# Varying a nanobody against a DUF5615 domain-containing protein

The site on this bacterial DUF5615 domain-containing protein posed a mixed chemical problem. A β-strand offered backbone hydrogen bonds and nonpolar side chains, while a neighboring helix carried acidic and polar groups. A binder had to fit both without burying charges that lacked partners.

Target sequence: MKFLIDECLHTSLVAVAQDHGHDCFHINWLGLSGETDWDLMPRIVAEDFTFVTNNARDFRKLYAKEALHAGLVIIVPQVLPALQRELFLATLDELANRNDLVNEVIEMTIEDGEAILTRYALPE

Starting nanobody sequence: QVQLQESGGGLVQAGGSLRLSCAASGSLYGVLQEGWYRQAPGKQRELVAAIKKYGVKQYANSVKGRFTISRDNAANTVYLQMNSLKPEDTAVYYCNVELLRSNGGKYDYWGQGTQVTVSS

Structure prediction before any mutation:
Amino acid sequence: MKFLIDECLHTSLVAVAQDHGHDCFHINWLGLSGETDWDLMPRIVAEDFTFVTNNARDFRKLYAKEALHAGLVIIVPQVLPALQRELFLATLDELANRNDLVNEVIEMTIEDGEAILTRYALPE
Amino acid sequence: QVQLQESGGGLVQAGGSLRLSCAASGSLYGVLQEGWYRQAPGKQRELVAAIKKYGVKQYANSVKGRFTISRDNAANTVYLQMNSLKPEDTAVYYCNVELLRSNGGKYDYWGQGTQVTVSS
């Protein structure tokens, strides 16, 4: 798969994806830092990126309007890079079992100290 | 090599609770996933809840916040606590264990199923 990592997530997620056989880029490395979400969205869709963000509110709204996309990954905000890597690894493990995230979202959250994976269609 | 015995199904009124149990026996090394699927008449079997590698839990979006999966390691039993039950939860519930063996083979084991019926 081909991942694009949002600017608010640590660049070390790129190596995690690459170590598992995926292409991966960070927004900072493409010179896209500071782009508005709606300006970024056409590039994400056109290049078939699977987008990885901690901004659930804005990107759920944007992805709800996309008829066809390569998937969205949402990682719980305000966690240190070590935990970001762990949650992203859990996401990659789920994708290894089911290789297609077309028109789907994976959300990784923490509830009572436990990692919770939720996978659902968007648009519904 | 692995045998799964479900219990705890039955008839319950909407808003009620049930607890399903899955007692496992046999060769339980290499567990990738253990949990619960359900199948309603005319529908495909769907994942309800699972405990995955490293303790990650997964829930179907339709049950999140109402159902809780847990494991008692001493009893070698997986539980599904089902609260705030709705008529759309009516289905046959199946216990499942997925194993990865040293030969690289993935194996699924299934219980016989237990009926859950939620009346309005």

Residues are numbered sequentially along each chain, not by an antibody scheme. All structures and outcomes here are model predictions, and experiments might show different effects on binding.

In the starting model, the binder's CDR2 loop supplied most of the contacts, with Val56 through Tyr59 lying along the target's strand and Lys52 and Lys53 reaching its helix. The binder's framework Lys64 hydrogen-bonded to target Thr118, and its CDR3 Lys106 to target Asn97. Each round was built on the running best and compared with it.

## Round 1: V56P+K57R+Y59H

V56P+K57R+Y59H scored below the starting design, and the variant could not be placed reliably on the target. The binder's Val56 had rested against target Ala115, and its Tyr59 against target Ile116. Between them, Lys57 had formed a salt bridge with target Glu114 and backbone hydrogen bonds with target Ala115 and Leu117. Arginine preserves the charge, but proline restricts the backbone and histidine offers less packing surface. Any of the three could have disturbed the strand pairing.

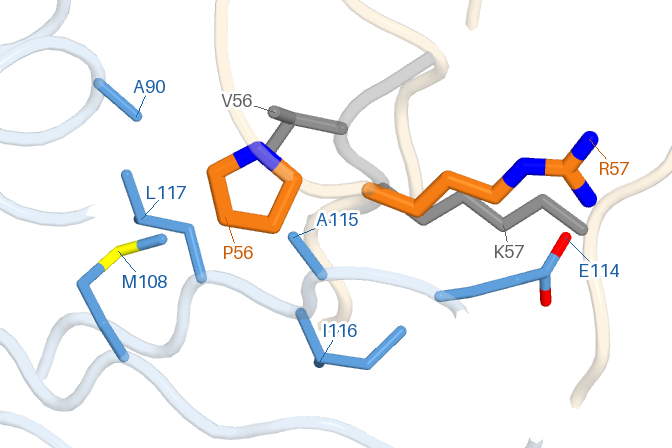
K57R and V56P are overlaid on the earlier pose near target Glu114, Ala115 and Leu117, with old side chains gray, new ones orange and target residues blue. Here and below, any dashes link polar atoms that lie close in one sampled model; some don't hold up in repeat predictions, and the text doesn't count them.

## Round 2: N103D

N103D left the score about level. Neither asparagine nor aspartate at this CDR3 position touched the target consistently, so the added charge had no evident partner. Elsewhere, binder Val56 lost its contact with target Ala115. The replacement was not kept.

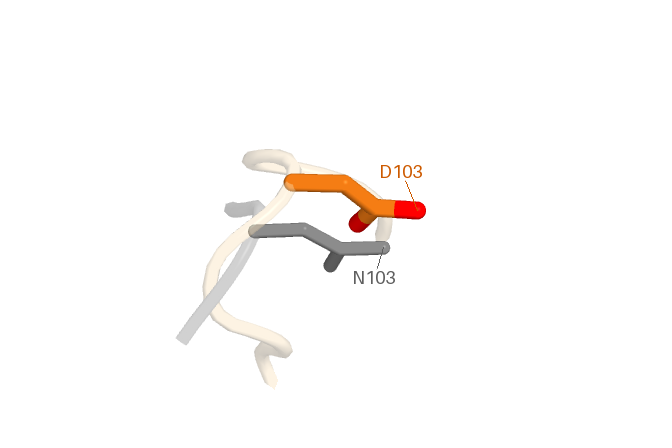
N103D is shown with no target residue close enough to draw.

## Round 3: K53Y+K57N+Y59F

With K53Y+K57N+Y59F, the modelled interface deteriorated and the pose became uncertain. These CDR2 replacements removed two positive charges, which had paired binder Lys53 with target Asp93 and binder Lys57 with target Glu114. Phenylalanine kept the ring that had met target Ile116 but dropped its hydroxyl. The separate effects could not be told apart.

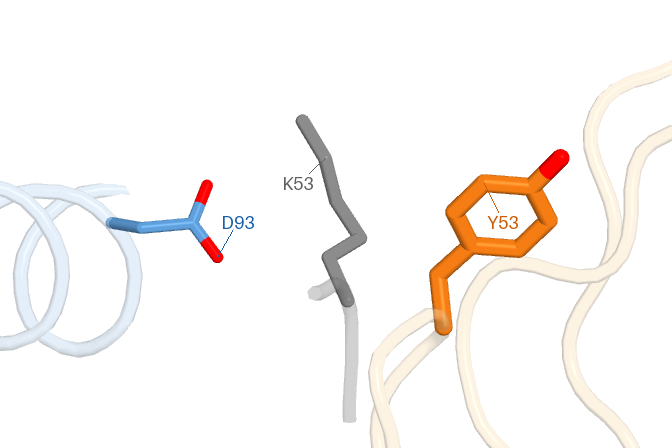
K53Y is overlaid on the earlier pose beside target Asp93.

## Round 4: V56L+K106I

The pair V56L+K106I scored below the running best, with no dependable binding geometry. Leucine lengthened the CDR2 side chain facing target Ala115. In CDR3, isoleucine could not reproduce the hydrogen bond from Lys106 to target Asn97. Crowding, the lost polar contact or both may have been responsible.

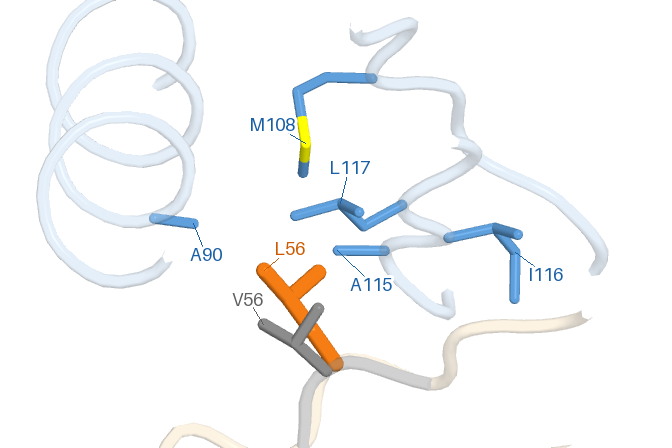
V56L is overlaid on the earlier pose among target Ala90, Met108, Ala115 and Leu117.

## Round 5: V56I+K57W

V56I+K57W also made the modelled interface deteriorate, leaving the nanobody's placement in doubt. Isoleucine added just one carbon beside target Ala115. Tryptophan was the more drastic change, putting a bulky, neutral ring where a flexible lysine had paired with target Glu114, though neither replacement was isolated.

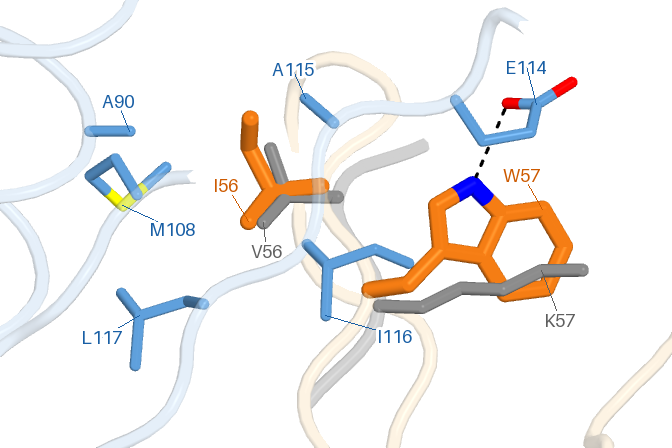
K57W and V56I appear with target residues including Glu114, Ala115 and Ile116.

## Round 6: K52R+K53S+K57L

The score fell below the running best with K52R+K53S+K57L, and no trustworthy pose emerged. The three CDR2 lysines had formed salt bridges with target Glu94, Asp93 and Glu114, respectively. Only position 52 remained positive, and with a differently shaped group, so a poorer match to this acidic surface was a plausible cause.

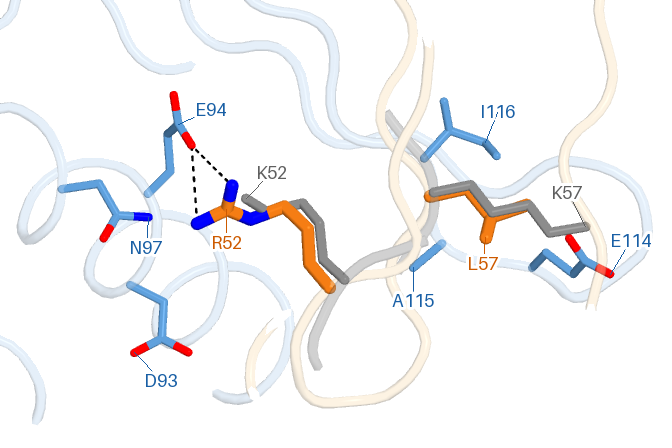
K57L and K52R appear with target residues including Asp93, Glu94 and Glu114.

## Round 7: V56P+K57D+Y59K

V56P+K57D+Y59K scored below the running best and gave no clear docking arrangement. Aspartate put a negative charge where binder Lys57 had met target Glu114, inviting repulsion. Proline again constrained the backbone near target Ala115, and lysine replaced the aromatic ring that had covered target Ile116. Each was a possible liability.

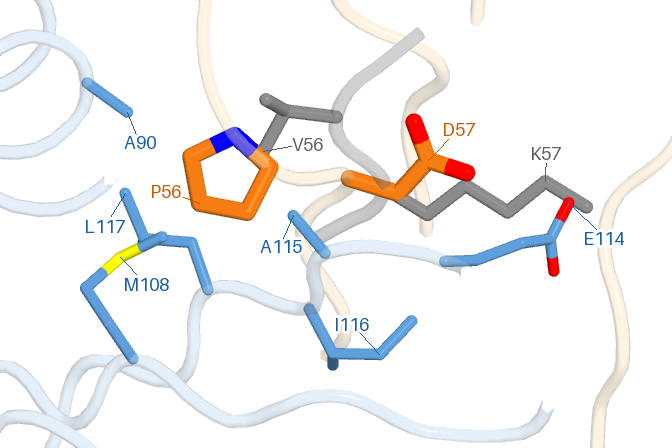
K57D and V56P are overlaid on the earlier pose near target Glu114, Ala115 and Ile116.

## Round 8: K52F

Under the single replacement K52F, the modelled interface deteriorated and the pose was no longer secure. This CDR2 lysine had paired with Glu94 on the target's helix. Phenylalanine offers a carboxylate neither an opposite charge nor a hydrogen-bond donor, which suggested that the salt bridge mattered, although the ring's bulk may also have interfered.

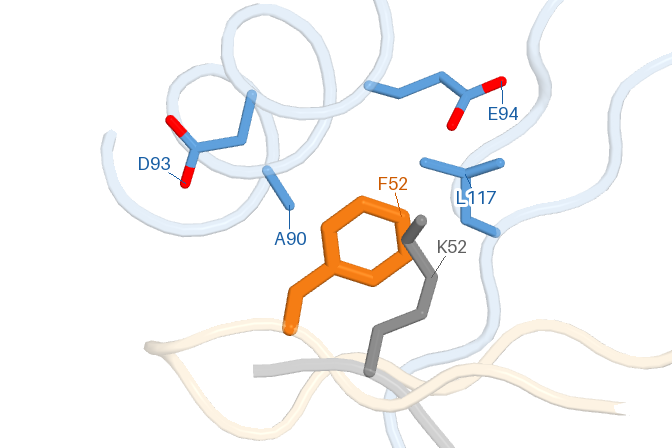
K52F is shown with target Ala90, Asp93, Glu94 and Leu117.

## Round 9: V56L

V56L alone scored below the running best, again without a convincing pose. Valine is compact and branches next to the backbone, which suits an extended strand. Leucine is also nonpolar but reaches farther, so shape probably mattered against target Ala115. This replacement could by itself account for the outcome of round 4, leaving the effect of K106I unknown.

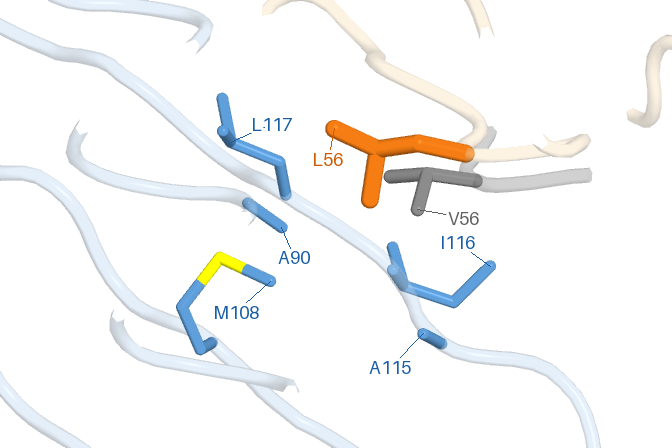
V56L is shown among target Ala90, Met108, Ala115, Ile116 and Leu117.

## Round 10: K57G

The modelled interface deteriorated with K57G, and the binder's position became ambiguous. Glycine can still make backbone hydrogen bonds, but it removed the side chain that had both lain against target Glu114 and balanced its charge. Its flexibility may also have loosened the pairing between CDR2 and the target's strand.

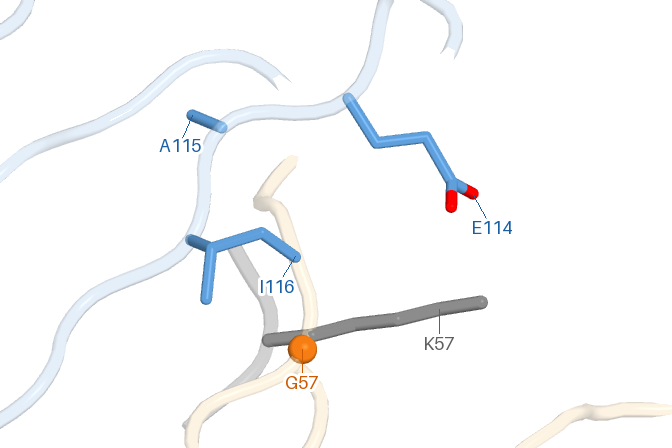
K57G is overlaid on the earlier pose beside target Glu114, Ala115 and Ile116.

## Round 11: K52R+K57H+Y59E

K52R+K57H+Y59E came in below the running best, with an unresolved pose. Arginine changed the geometry of the charge facing target Glu94. Histidine, short and mostly neutral, was an unlikely substitute for lysine at target Glu114, and glutamate placed a charge by nonpolar target Ile116. The blame could not be assigned to one replacement.

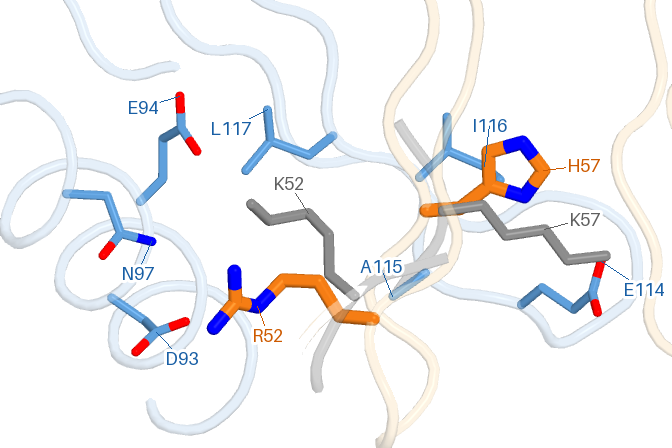
K57H and K52R are overlaid on the earlier pose near target Glu94, Glu114 and Ile116.

## Round 12: K53D+Y54S

K53D+Y54S scored above the starting design and became the running best. Binder position 53 gave up its salt bridge with target Asp93 and made no stable contact as aspartate, while position 54 had none before or after. Farther along CDR2, Tyr59 gained a backbone hydrogen bond with target Leu117. The two replacements may have let the loop settle into better strand pairing. Whichever was responsible, the salt bridge to target Asp93 was dispensable in this combination.

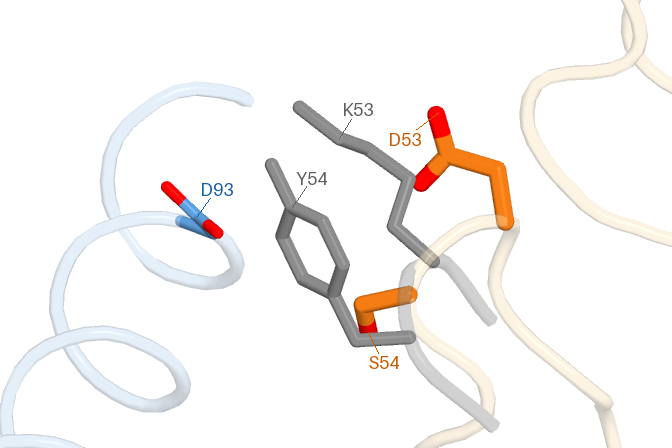
K53D and Y54S are shown with target Asp93.

## Round 13: N103D

Repeated on the new running best, N103D scored about the same as its parent. This CDR3 position again formed no lasting contact with either side chain, and the asparagine stayed.

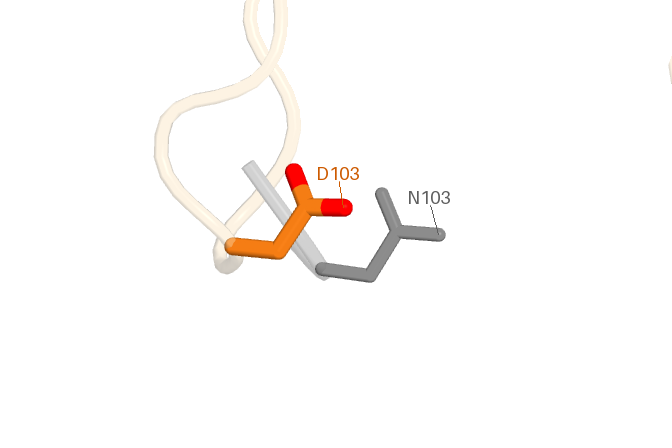
N103D is shown without target residues, as none lies close enough.

## Round 14: K57G

This time K57G scored far below the running best, and the model lost a well-defined pose. The extra backbone hydrogen bond from round 12 evidently could not make up for losing binder Lys57, whose side chain had still been paired with target Glu114.

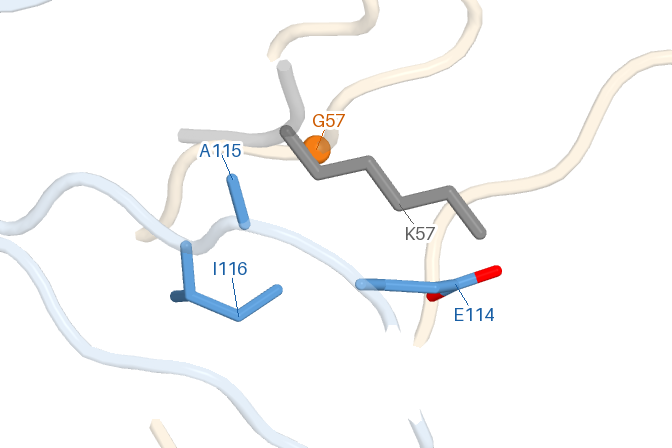
K57G is overlaid on its parent's pose near target Glu114, Ala115 and Ile116.

## Round 15: K52F+E98F+D108Q

With K52F+E98F+D108Q, the modelled interface deteriorated sharply and no credible pose remained. The binder's CDR3 residues Glu98 and Asp108 had made no persistent contacts, whereas Lys52 had paired with target Glu94. Because K52F had already lowered the score alone, it was the likeliest cause, and little could be learned about the other two replacements.

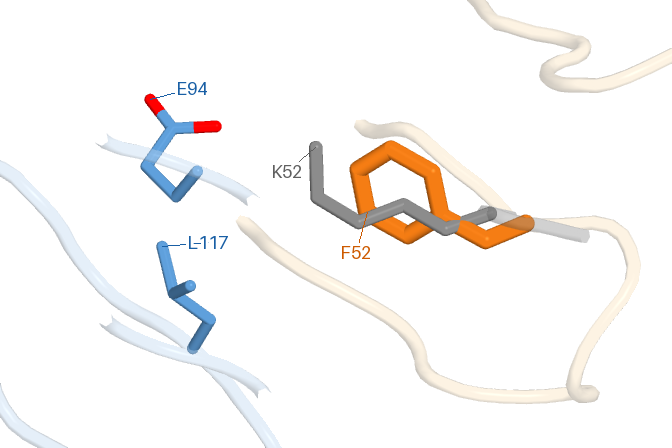
K52F is overlaid on the earlier pose with target Glu94 and Leu117.

## Round 16: K52R+Q58E

K52R+Q58E dropped far below the running best and could not be docked with confidence. Arginine kept a positive charge for target Glu94 but spread it over a broader group. Glutamate introduced a charge where neutral binder Gln58 had leaned on target Leu117, which could be costly beside a nonpolar side chain. All three variants containing K52R had now scored lower, but it was never tested alone.

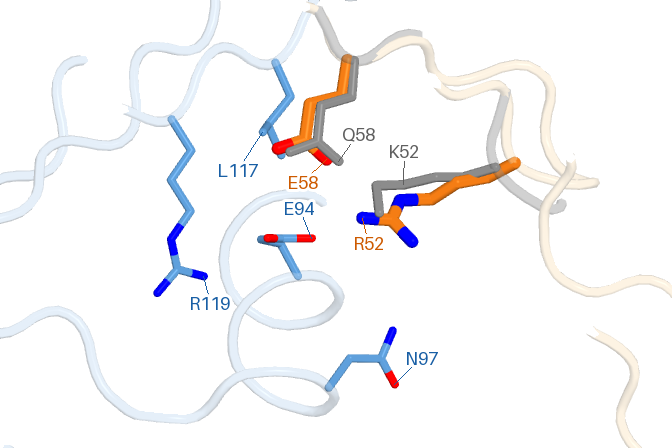
K52R and Q58E are overlaid on the earlier pose with target Glu94, Asn97, Leu117 and Arg119.

## Round 17: Y29D+L99I+Y107E

The modelled interface improved with Y29D+L99I+Y107E, and all three were carried forward. Binder position 29 lies in CDR1, and positions 99 and 107 in CDR3. None engaged the target steadily before or after, so the contacts did not explain the gain.

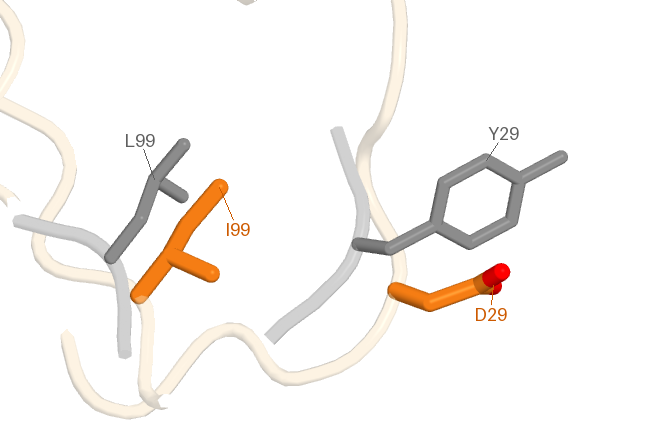
Y29D and L99I are shown with no target residue near enough to include.

## Round 18: E98L

E98L scored far above the running best and was kept. The binder's CDR3 Glu98 had found no regular partner, but leucine packed against target Asn97 and Arg98. In CDR1, Leu32 now also touched target Asn97, and Gln33 hydrogen-bonded to it. Binder Val56 gained contact with target Ala90, while Lys57 stopped packing against target Glu114 but kept the salt bridge.

Glutamate is costly to strip of water, whereas leucine can lie against the carbon portions of polar side chains. The replacement probably allowed CDR1 and CDR3 to close onto this part of the target.

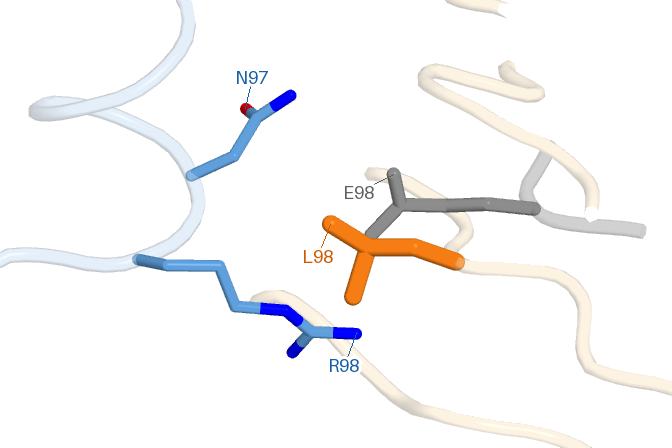
E98L is shown against target Asn97 and Arg98.

## The resulting design

The best design overall carried Y29D+K53D+Y54S+E98L+L99I+Y107E and scored far above the start, with a confidently predicted interface.

Final nanobody sequence: QVQLQESGGGLVQAGGSLRLSCAASGSLDGVLQEGWYRQAPGKQRELVAAIKDSGVKQYANSVKGRFTISRDNAANTVYLQMNSLKPEDTAVYYCNVLILRSNGGKEDYWGQGTQVTVSS

In this model, binder Lys64 formed a salt bridge with target Glu111, and binder Asp108 formed one with target Arg98. Binder Lys106 hydrogen-bonded to the backbone of target Ala96, and both Lys57 and Tyr59 made backbone hydrogen bonds with target Leu117.

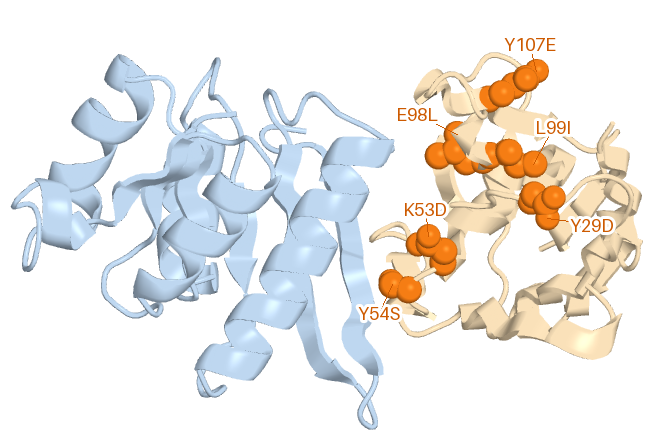
The final complex shows the target in pale blue, the binder in pale orange and the side chains that differ from the start as orange spheres.

## What this target wants from a binder

The predictions favored a CDR2 that paired with the target's strand, flanked by Lys52 for target Glu94 and Lys57 for target Glu114. Compact Val56 suited target Ala90 and Ala115. Neutral Gln58 against target Leu117 and aromatic Tyr59 against target Ile116 completed that surface, although these two were only ever replaced in combinations.

Around target Asn97 and Arg98, the predictions favored leucine over glutamate at binder position 98, supported by packing from Leu32, a hydrogen bond from Gln33 and a salt bridge from Asp108. They did not require a positive charge at binder position 53, and were indifferent between asparagine and aspartate at 103.

The clearest replacements to avoid were K52F, V56L and K57G, each of which lowered the computed score alone. More broadly, every variant that altered binder position 52, 56 or 57 scored lower, so the predictions favored preserving those residues while refining the surface around them.